# Variants of a minibinder against 6-carboxy-5,6,7,8-tetrahydropterin synthase

The target, bacterial 6-carboxy-5,6,7,8-tetrahydropterin synthase: MYISTKRFTGYPCTHRQWRDEGHCRFVHGYSREFSFWFKAKTLDEKGWVMDFGGFKEFKTFLDDTFDHTFLANADDPELPLFEEMHKKGIVKLRVLESVGMEGTSKFLHQKMNEYLDKKTGGRVYCFRVETRENEKNSGLYEEDKSGFSAV

The starting design, an 88-residue minibinder: GEIEGVTYLISMMRLELQDSGDYEGVVDSEVGDLIFRVYFDEEKDKYVAELANPSDAYSVEVKDLNVWPSGDEVFANIIIVIRRFKPQ

Predicted complex (target, then binder):
Amino acid sequence: MYISTKRFTGYPCTHRQWRDEGHCRFVHGYSREFSFWFKAKTLDEKGWVMDFGGFKEFKTFLDDTFDHTFLANADDPELPLFEEMHKKGIVKLRVLESVGMEGTSKFLHQKMNEYLDKKTGGRVYCFRVETRENEKNSGLYEEDKSGFSAV
Amino acid sequence: GEIEGVTYLISMMRLELQDSGDYEGVVDSEVGDLIFRVYFDEEKDKYVAELANPSDAYSVEVKDLNVWPSGDEVFANIIIVIRRFKPQ
């Protein structure tokens, strides 16, 4: 089993934990970083798990979702206000099922594997994602796919 | 009908050029594959996406669409809202 990694940095975005009774219910921001761990049973013809120049499309997806955006929970009761702010050009709204670091890592694990399945025909699998909010804290999602290599 | 649930979905599609001259993209969702016809609307001066495989069990609203070329391929980021209706 071969393993390689890729990190994407420089994603200033804001969010709030609307259920928090403390200060995390207020809109606040981090410059998020995303790290991905890939595995494959075989290398490609150039001896790589994955050509890192092949992530341009995924980088555009990350840019569109997390670069200067406001991340709101899909169940946030203030969504109508946030959509109005978006229409007025005050925020660039992105609605997600989870906006915290751990939930973002699970979201990106899914999206990266959808991308890899189409790009590599299932040869490459992403088994871990880390979303880092600052130098001290991050959240991870890790899932090994049972039957990943059921080729 | 009455709404049972609402899902917000952000996804990336690889668009396939069809014989009609329109693009087609697919989004995997909780209600199955959603097939979008994607074309440039000259009145709006932008790409638009329309659901090609509608169902009476849900509605799909396209909130945003960003289309770009990448080499010989064309990609799109799409933001949708799925509103599932109660049975009967």
């Amino acid at each position: 089993m071969y393993i390689s990694t890729k990190r994407f940095t420089g994603y200033p975005c804001t969010h709030r934990q609307w259920r928090d009774e403390g200060h995390c219910r207020f809109v606040h921001g981090y410059s998020r970083e995303f790290s991905f761990w890939f595995k494959a049973k075989t290398l490609d013809e150039k001896g790589w798990v994955m050509d890192f120049g092949g992530f341009k499309e995924f980088k555009t997806f990350l840019d569109d979702t997390f670069d200067h955006t406001f991340l709101a929970n899909a169940d946030d009761p203030e969504l109508p206000l946030f959509e109005e702010m978006h229409k007025k050009g005050i925020v660039k709204l992105r609605v997600l099922e989870s906006v915290g670091m751990e939930g973002t890592s699970k979201f990106l694990h899914q999206k990266m594997n959808e991308y890899l399945d189409k790009k590599t025909g299932g040869r490459v699998y992403c088994f871990r994602v880390e979303t880092r909010e600052n130098e001290k804290n991050s959240g991870l999602y890790e899932e090994d796919k049972s039957g990943f290599s059921a080729v | 009908g009455e709404i049972e649930g609402v899902t917000y979905l952000i996804s990336m599609m690889r668009l396939e050029l069809q014989d009609s001259g329109d693009y087609e993209g697919v989004v995997d969702s909780e209600v199955g594959d959603l097939i979008f016809r994607v074309y440039f609307d000259e009145e709006k001066d932008k790409y638009v996406a329309e659901l090609a495989n509608p169902s009476d069990a849900y509605s799909v609203e396209v909130k945003d669409l960003n289309v770009w070329p990448s080499g010989d391929e064309v990609f799109a980021n799409i933001i949708i809202v799925i509103r599932r209706f109660k049975p009967q």

The site is mostly helical, with a short strand around target R94 and V95. Target F58, F61 and Y115 offer aromatic surface among charged neighbours such as E57, D64 and K119. The binder presents strands 1, 6 and 7, with its I10 and M12 against the aromatic patch and its own D64 salt-bridged to target R94.

All structures and binding changes here are computational predictions, not experimental observations. Each mutant is compared with the parent sequence, meaning the best design up to that point.

## 1. I79F

In terms of predicted binding, I79F makes the binder far superior to the parent sequence. On strand 7, isoleucine touches only target R94, whereas phenylalanine lies along L93, R94 and V95. The broader ring probably covers this target strand better. Binder Y8 and the K63 backbone also gain hydrogen bonds to target E83 and H86 respectively, although some polar contacts elsewhere lapse. I79F is carried forward.

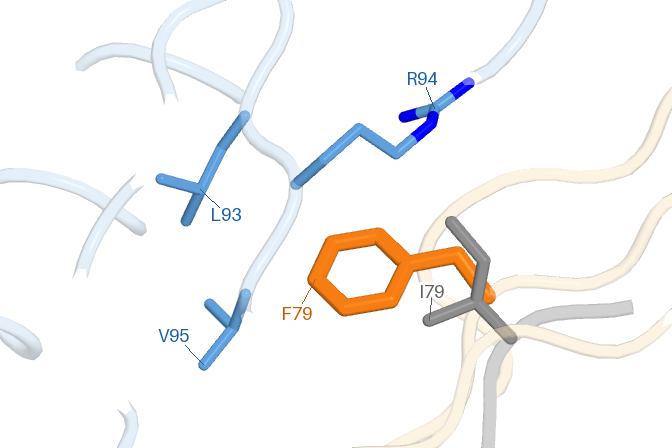
I79F, with the old side chain in gray, the new one in orange, and target L93, R94 and V95 in blue. In every panel, a dashed line is a polar contact in that particular model; a bond that most other predictions lack is treated as absent in the text.

## 2. Y8I and S70Y

Swapping in Y8I and S70Y is expected to leave a far weaker binder. In the parent sequence, Y8 on strand 1 rests against target L79, E83 and V95 and hydrogen-bonds to E83, while S70 on strand 6 hydrogen-bonds to target E57. The mutant cannot be placed reliably, and this pair alone cannot tell us which mutation is responsible. Neither is kept.

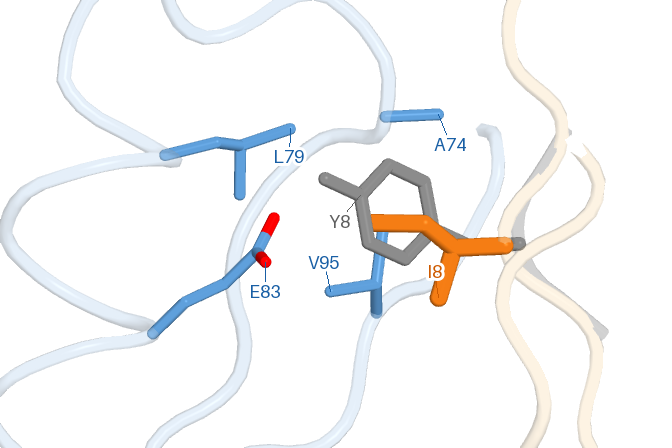
Y8I, laid onto the earlier design's pose, with target A74, L79, E83 and V95.

## 3. R14F

The modelled interface with R14F is better than that of the parent sequence. Arginine at this strand 1 position makes no lasting contact, while phenylalanine meets target E57, Y115, K118 and K119. The benefit could come from that packing or from removing a positive charge near the target lysines. R14F joins the parent sequence.

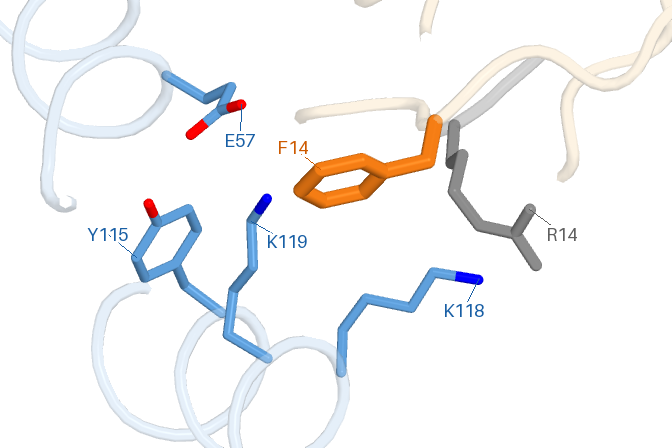
R14F beside target E57, Y115, K118 and K119.

## 4. F14I

For binding the target, F14I is predicted to be about on par with the parent sequence. Isoleucine gives up the ring's packing and only grazes target K118. That this costs so little suggests that losing the arginine matters more than gaining a ring. The binder keeps F14.

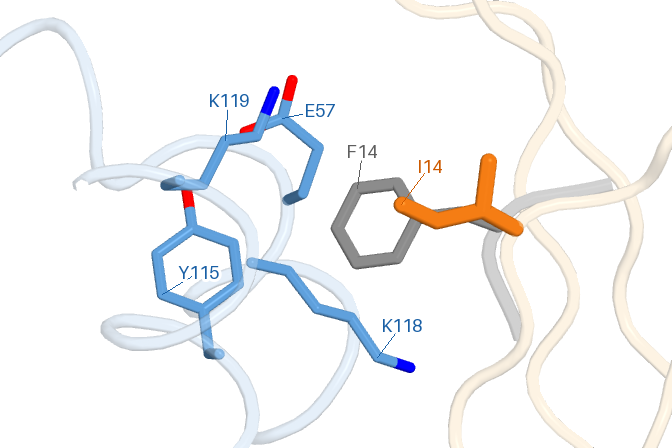
F14I with target E57, Y115, K118 and K119.

## 5. F75V

Introducing F75V is expected to give about as good a binder. On strand 7, valine leans on target E57 as phenylalanine does, so a large ring seems unnecessary for this contact. The parent sequence stands.

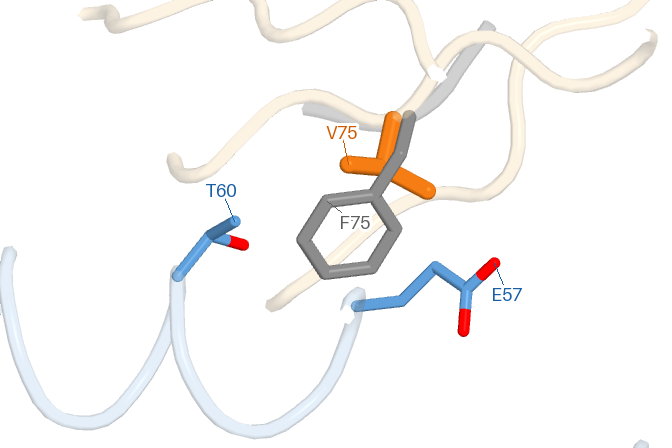
F75V near target E57 and T60.

## 6. N77Y

With N77Y, the computed interface is far worse than that of the parent sequence. Binder N77, on strand 7, fits against target F61 and D64 and hydrogen-bonds to the backbone of target T60. No dependable pose emerges for the mutant, but tyrosine is plausibly too large for a space that suits a compact amide. Asparagine stays.

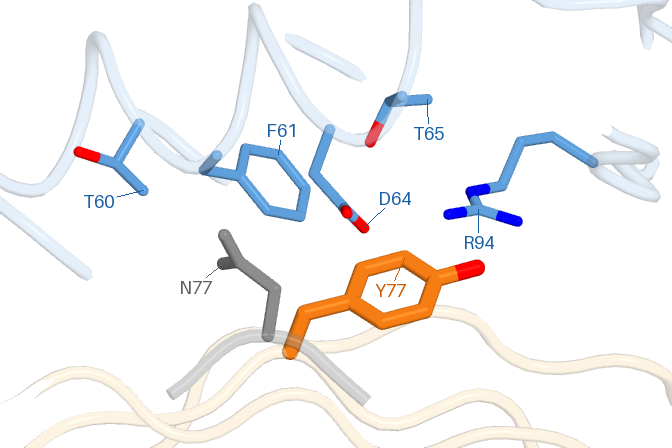
N77Y among target T60, F61, D64, T65 and R94.

## 7. F75H

In predicted binding, F75H comes out roughly level with the parent sequence. Histidine keeps the contact with target E57 and adds a hydrogen bond to target T60, which may only repay the cost of displacing water. It is not adopted.

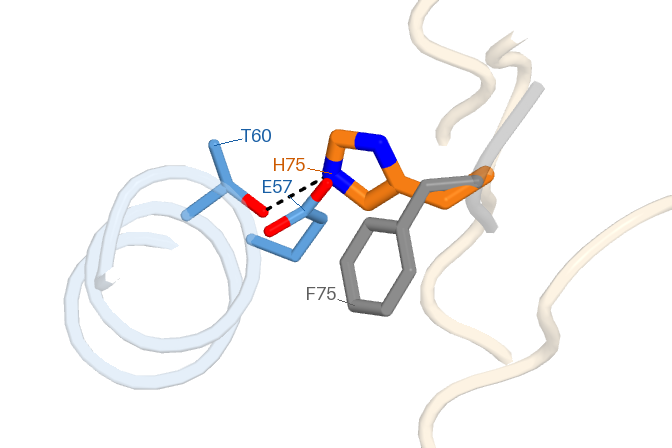
F75H beside target E57 and T60.

## 8. F14W and K63M

Swapping in F14W and K63M is predicted to make a stronger binder. Tryptophan keeps target Y115 and K118 but loses E57 and K119. On strand 6, methionine trades the lysine's salt bridge to target E83 for packing against E83, H86 and K87, preserving the backbone hydrogen bond to H86. Binder E61 now pairs with target K87, though it also approaches the like charge of target E83.

A flexible, uncharged side chain may suit this patch of mixed charges, but the gain cannot be assigned to either mutation alone. Both are carried forward.

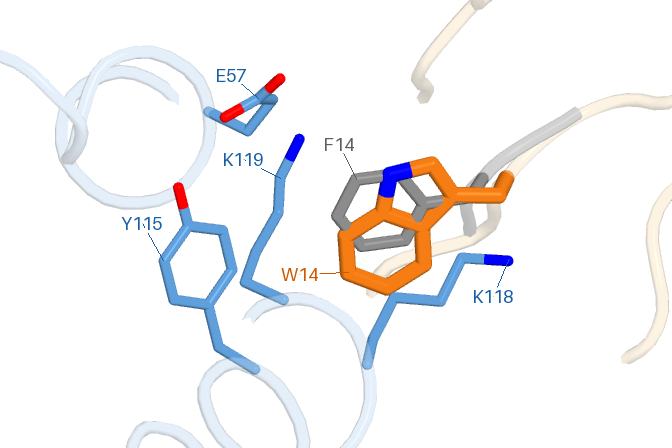
F14W with target E57, Y115, K118 and K119.

## 9. F75I

The predicted interface for F75I is about equal to that of the parent sequence. Like the ring it replaces, isoleucine sits against target E57, a contact that appears indifferent to shape. The binder retains F75.

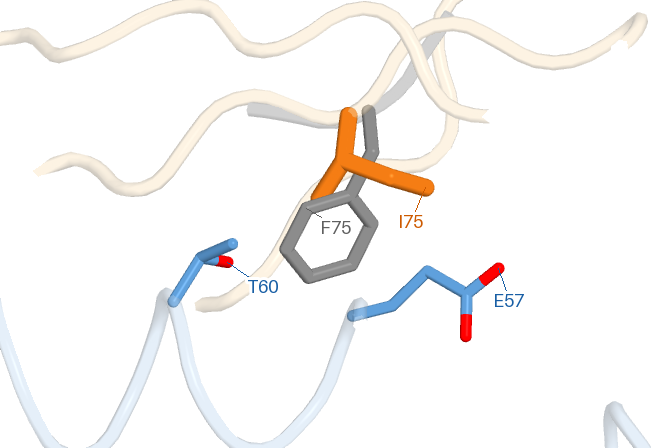
F75I next to target E57 and T60.

## 10. M12D

In terms of modelled binding, M12D is inferior to the parent sequence. Methionine on strand 1 nestles among target F58, F61, K111 and Y115. Aspartate replaces that packing with a salt bridge to target K111 and lies near the negative charge of target E114. Binder I10 also loses its contact with target F61 and its backbone hydrogen bond to K111. The ion pair apparently cannot compensate for putting a carboxylate in an aromatic patch, and methionine stays.

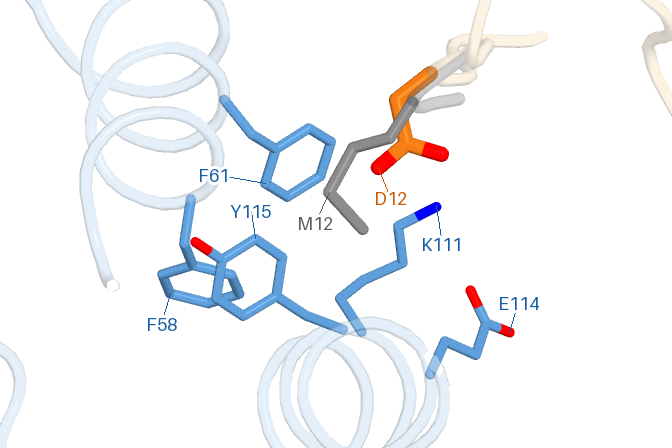
M12D among target F58, F61, K111, E114 and Y115.

## 11. F75Y

Putting in F75Y is expected to leave binding much as it is. Either ring rests on target E57, and a new salt bridge from binder E73 to target K118 brings no clear advantage. The parent sequence is unchanged.

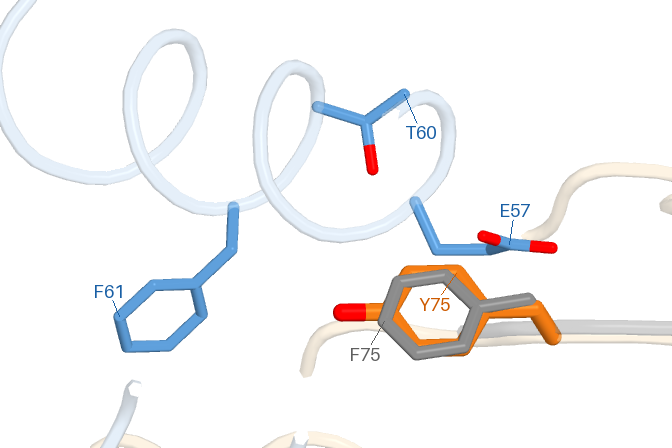
F75Y with target E57, T60 and F61.

## 12. F79Y

The computed interface with F79Y roughly matches that of the parent sequence. Tyrosine keeps target R94 but exchanges L93 and V95 for target D64 and T65, hydrogen-bonding to both the side chain and backbone of T65. Meanwhile, binder M63 leaves target E83 and K87 for L93. The polar gains and packing losses seem to cancel, and binder F79 remains.

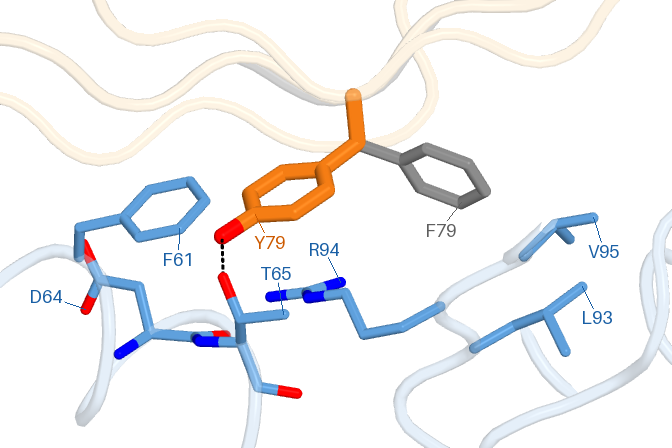
F79Y among target F61, D64, T65, L93, R94 and V95.

## 13. W68F

As a binder, the W68F mutant is predicted to be comparable to the parent sequence. Both rings reach target T60 from strand 6, so the extra bulk of tryptophan seems to add little. The mutation is not taken forward.

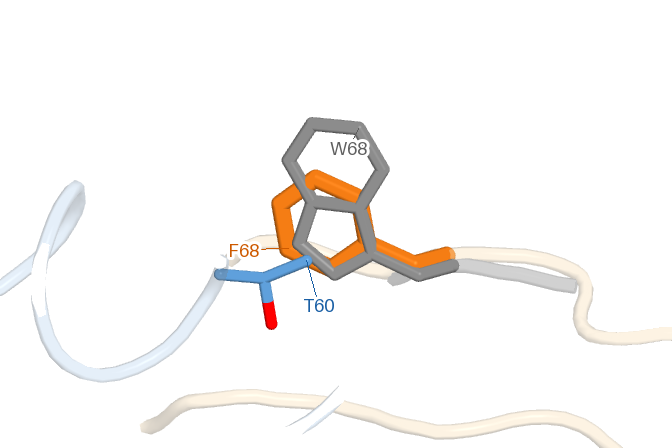
W68F beside target T60.

## 14. S70Y

Swapping in S70Y alone is expected to give a similarly good binder. Tyrosine drops the serine's hydrogen bond to target E57 but lies against target K56 and E57. This points to Y8I as the likelier cause of the large loss in mutant 2, though the parent sequence has changed since then. Serine is retained.

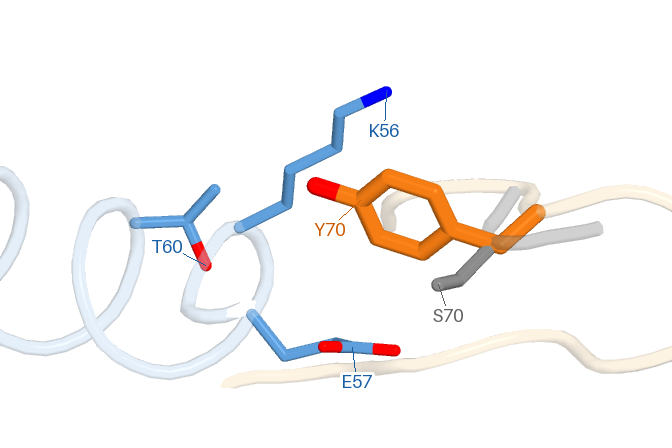
S70Y near target K56, E57 and T60.

## 15. F75R

With F75R, the modelled interface is about as good as that of the parent sequence. Arginine merely brushes target E57 and Y115, forming no salt bridge in place of the ring's contact with E57. This position appears to contribute little, and the binder keeps F75.

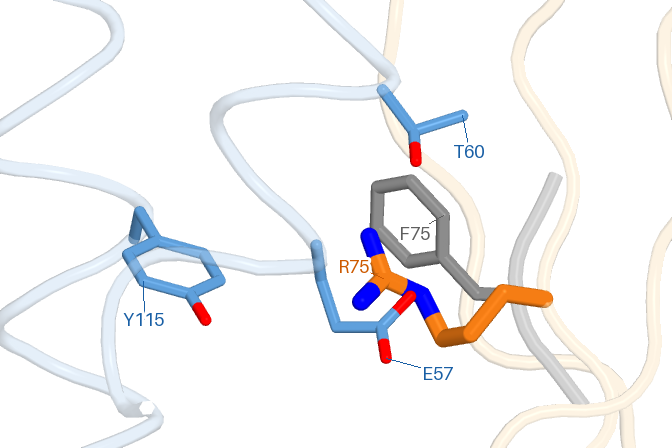
F75R with target E57, T60 and Y115.

## 16. M63R

For predicted binding, M63R falls below the parent sequence. Arginine forms a salt bridge with target E83 but gives up the packing on E83, H86 and K87 and the backbone hydrogen bond to H86. Binder E61 also loses its pairing with target K87. Packing seems more valuable here than a positive charge, consistent with K63M contributing in mutant 8. Methionine stays.

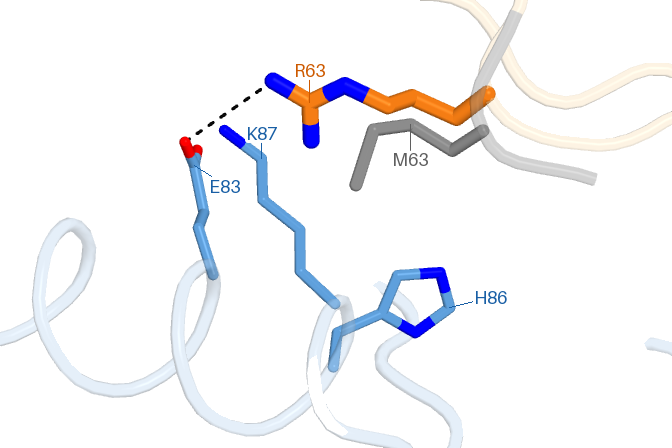
M63R beside target E83, H86 and K87.

## What the target wants from a binder

The best design overall is mutant 8: GEIEGVTYLISMMWLELQDSGDYEGVVDSEVGDLIFRVYFDEEKDKYVAELANPSDAYSVEVMDLNVWPSGDEVFANIFIVIRRFKPQ

It differs from the start by R14W, K63M and I79F, and is predicted to bind far better, with a confidently modelled interface.

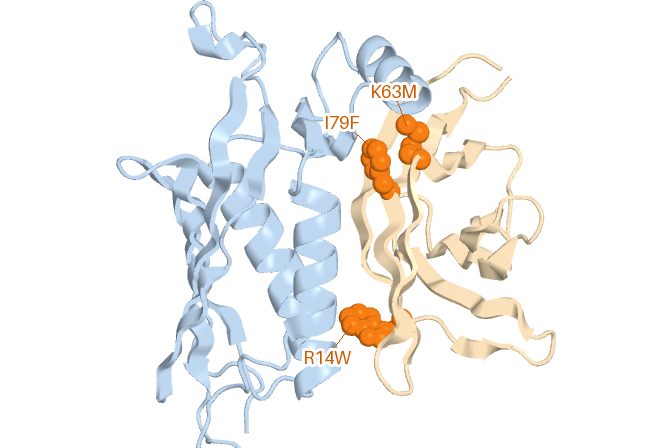
The whole final complex, with the target in pale blue, the binder in pale orange, and side chains that differ from the start as orange spheres.

The predictions favor nonpolar packing at several binder positions: I10 and M12 on the aromatic patch around target F61, an aromatic ring at 79 beside target R94, and methionine at 63 across target E83, H86 and K87. Binder position 14, near target K118, does better with a hydrophobic residue than with arginine, and need not be aromatic.

They also favor keeping the binder's compact N77 by target T60 and, on less direct evidence, its Y8 by target E83. Binder position 75 accepts varied chemistry, and 68 and 70 tolerate the single mutations tried. The things to avoid are a bulky ring at 77 and the trade of packing for a salt bridge, as with aspartate at 12 or arginine at 63.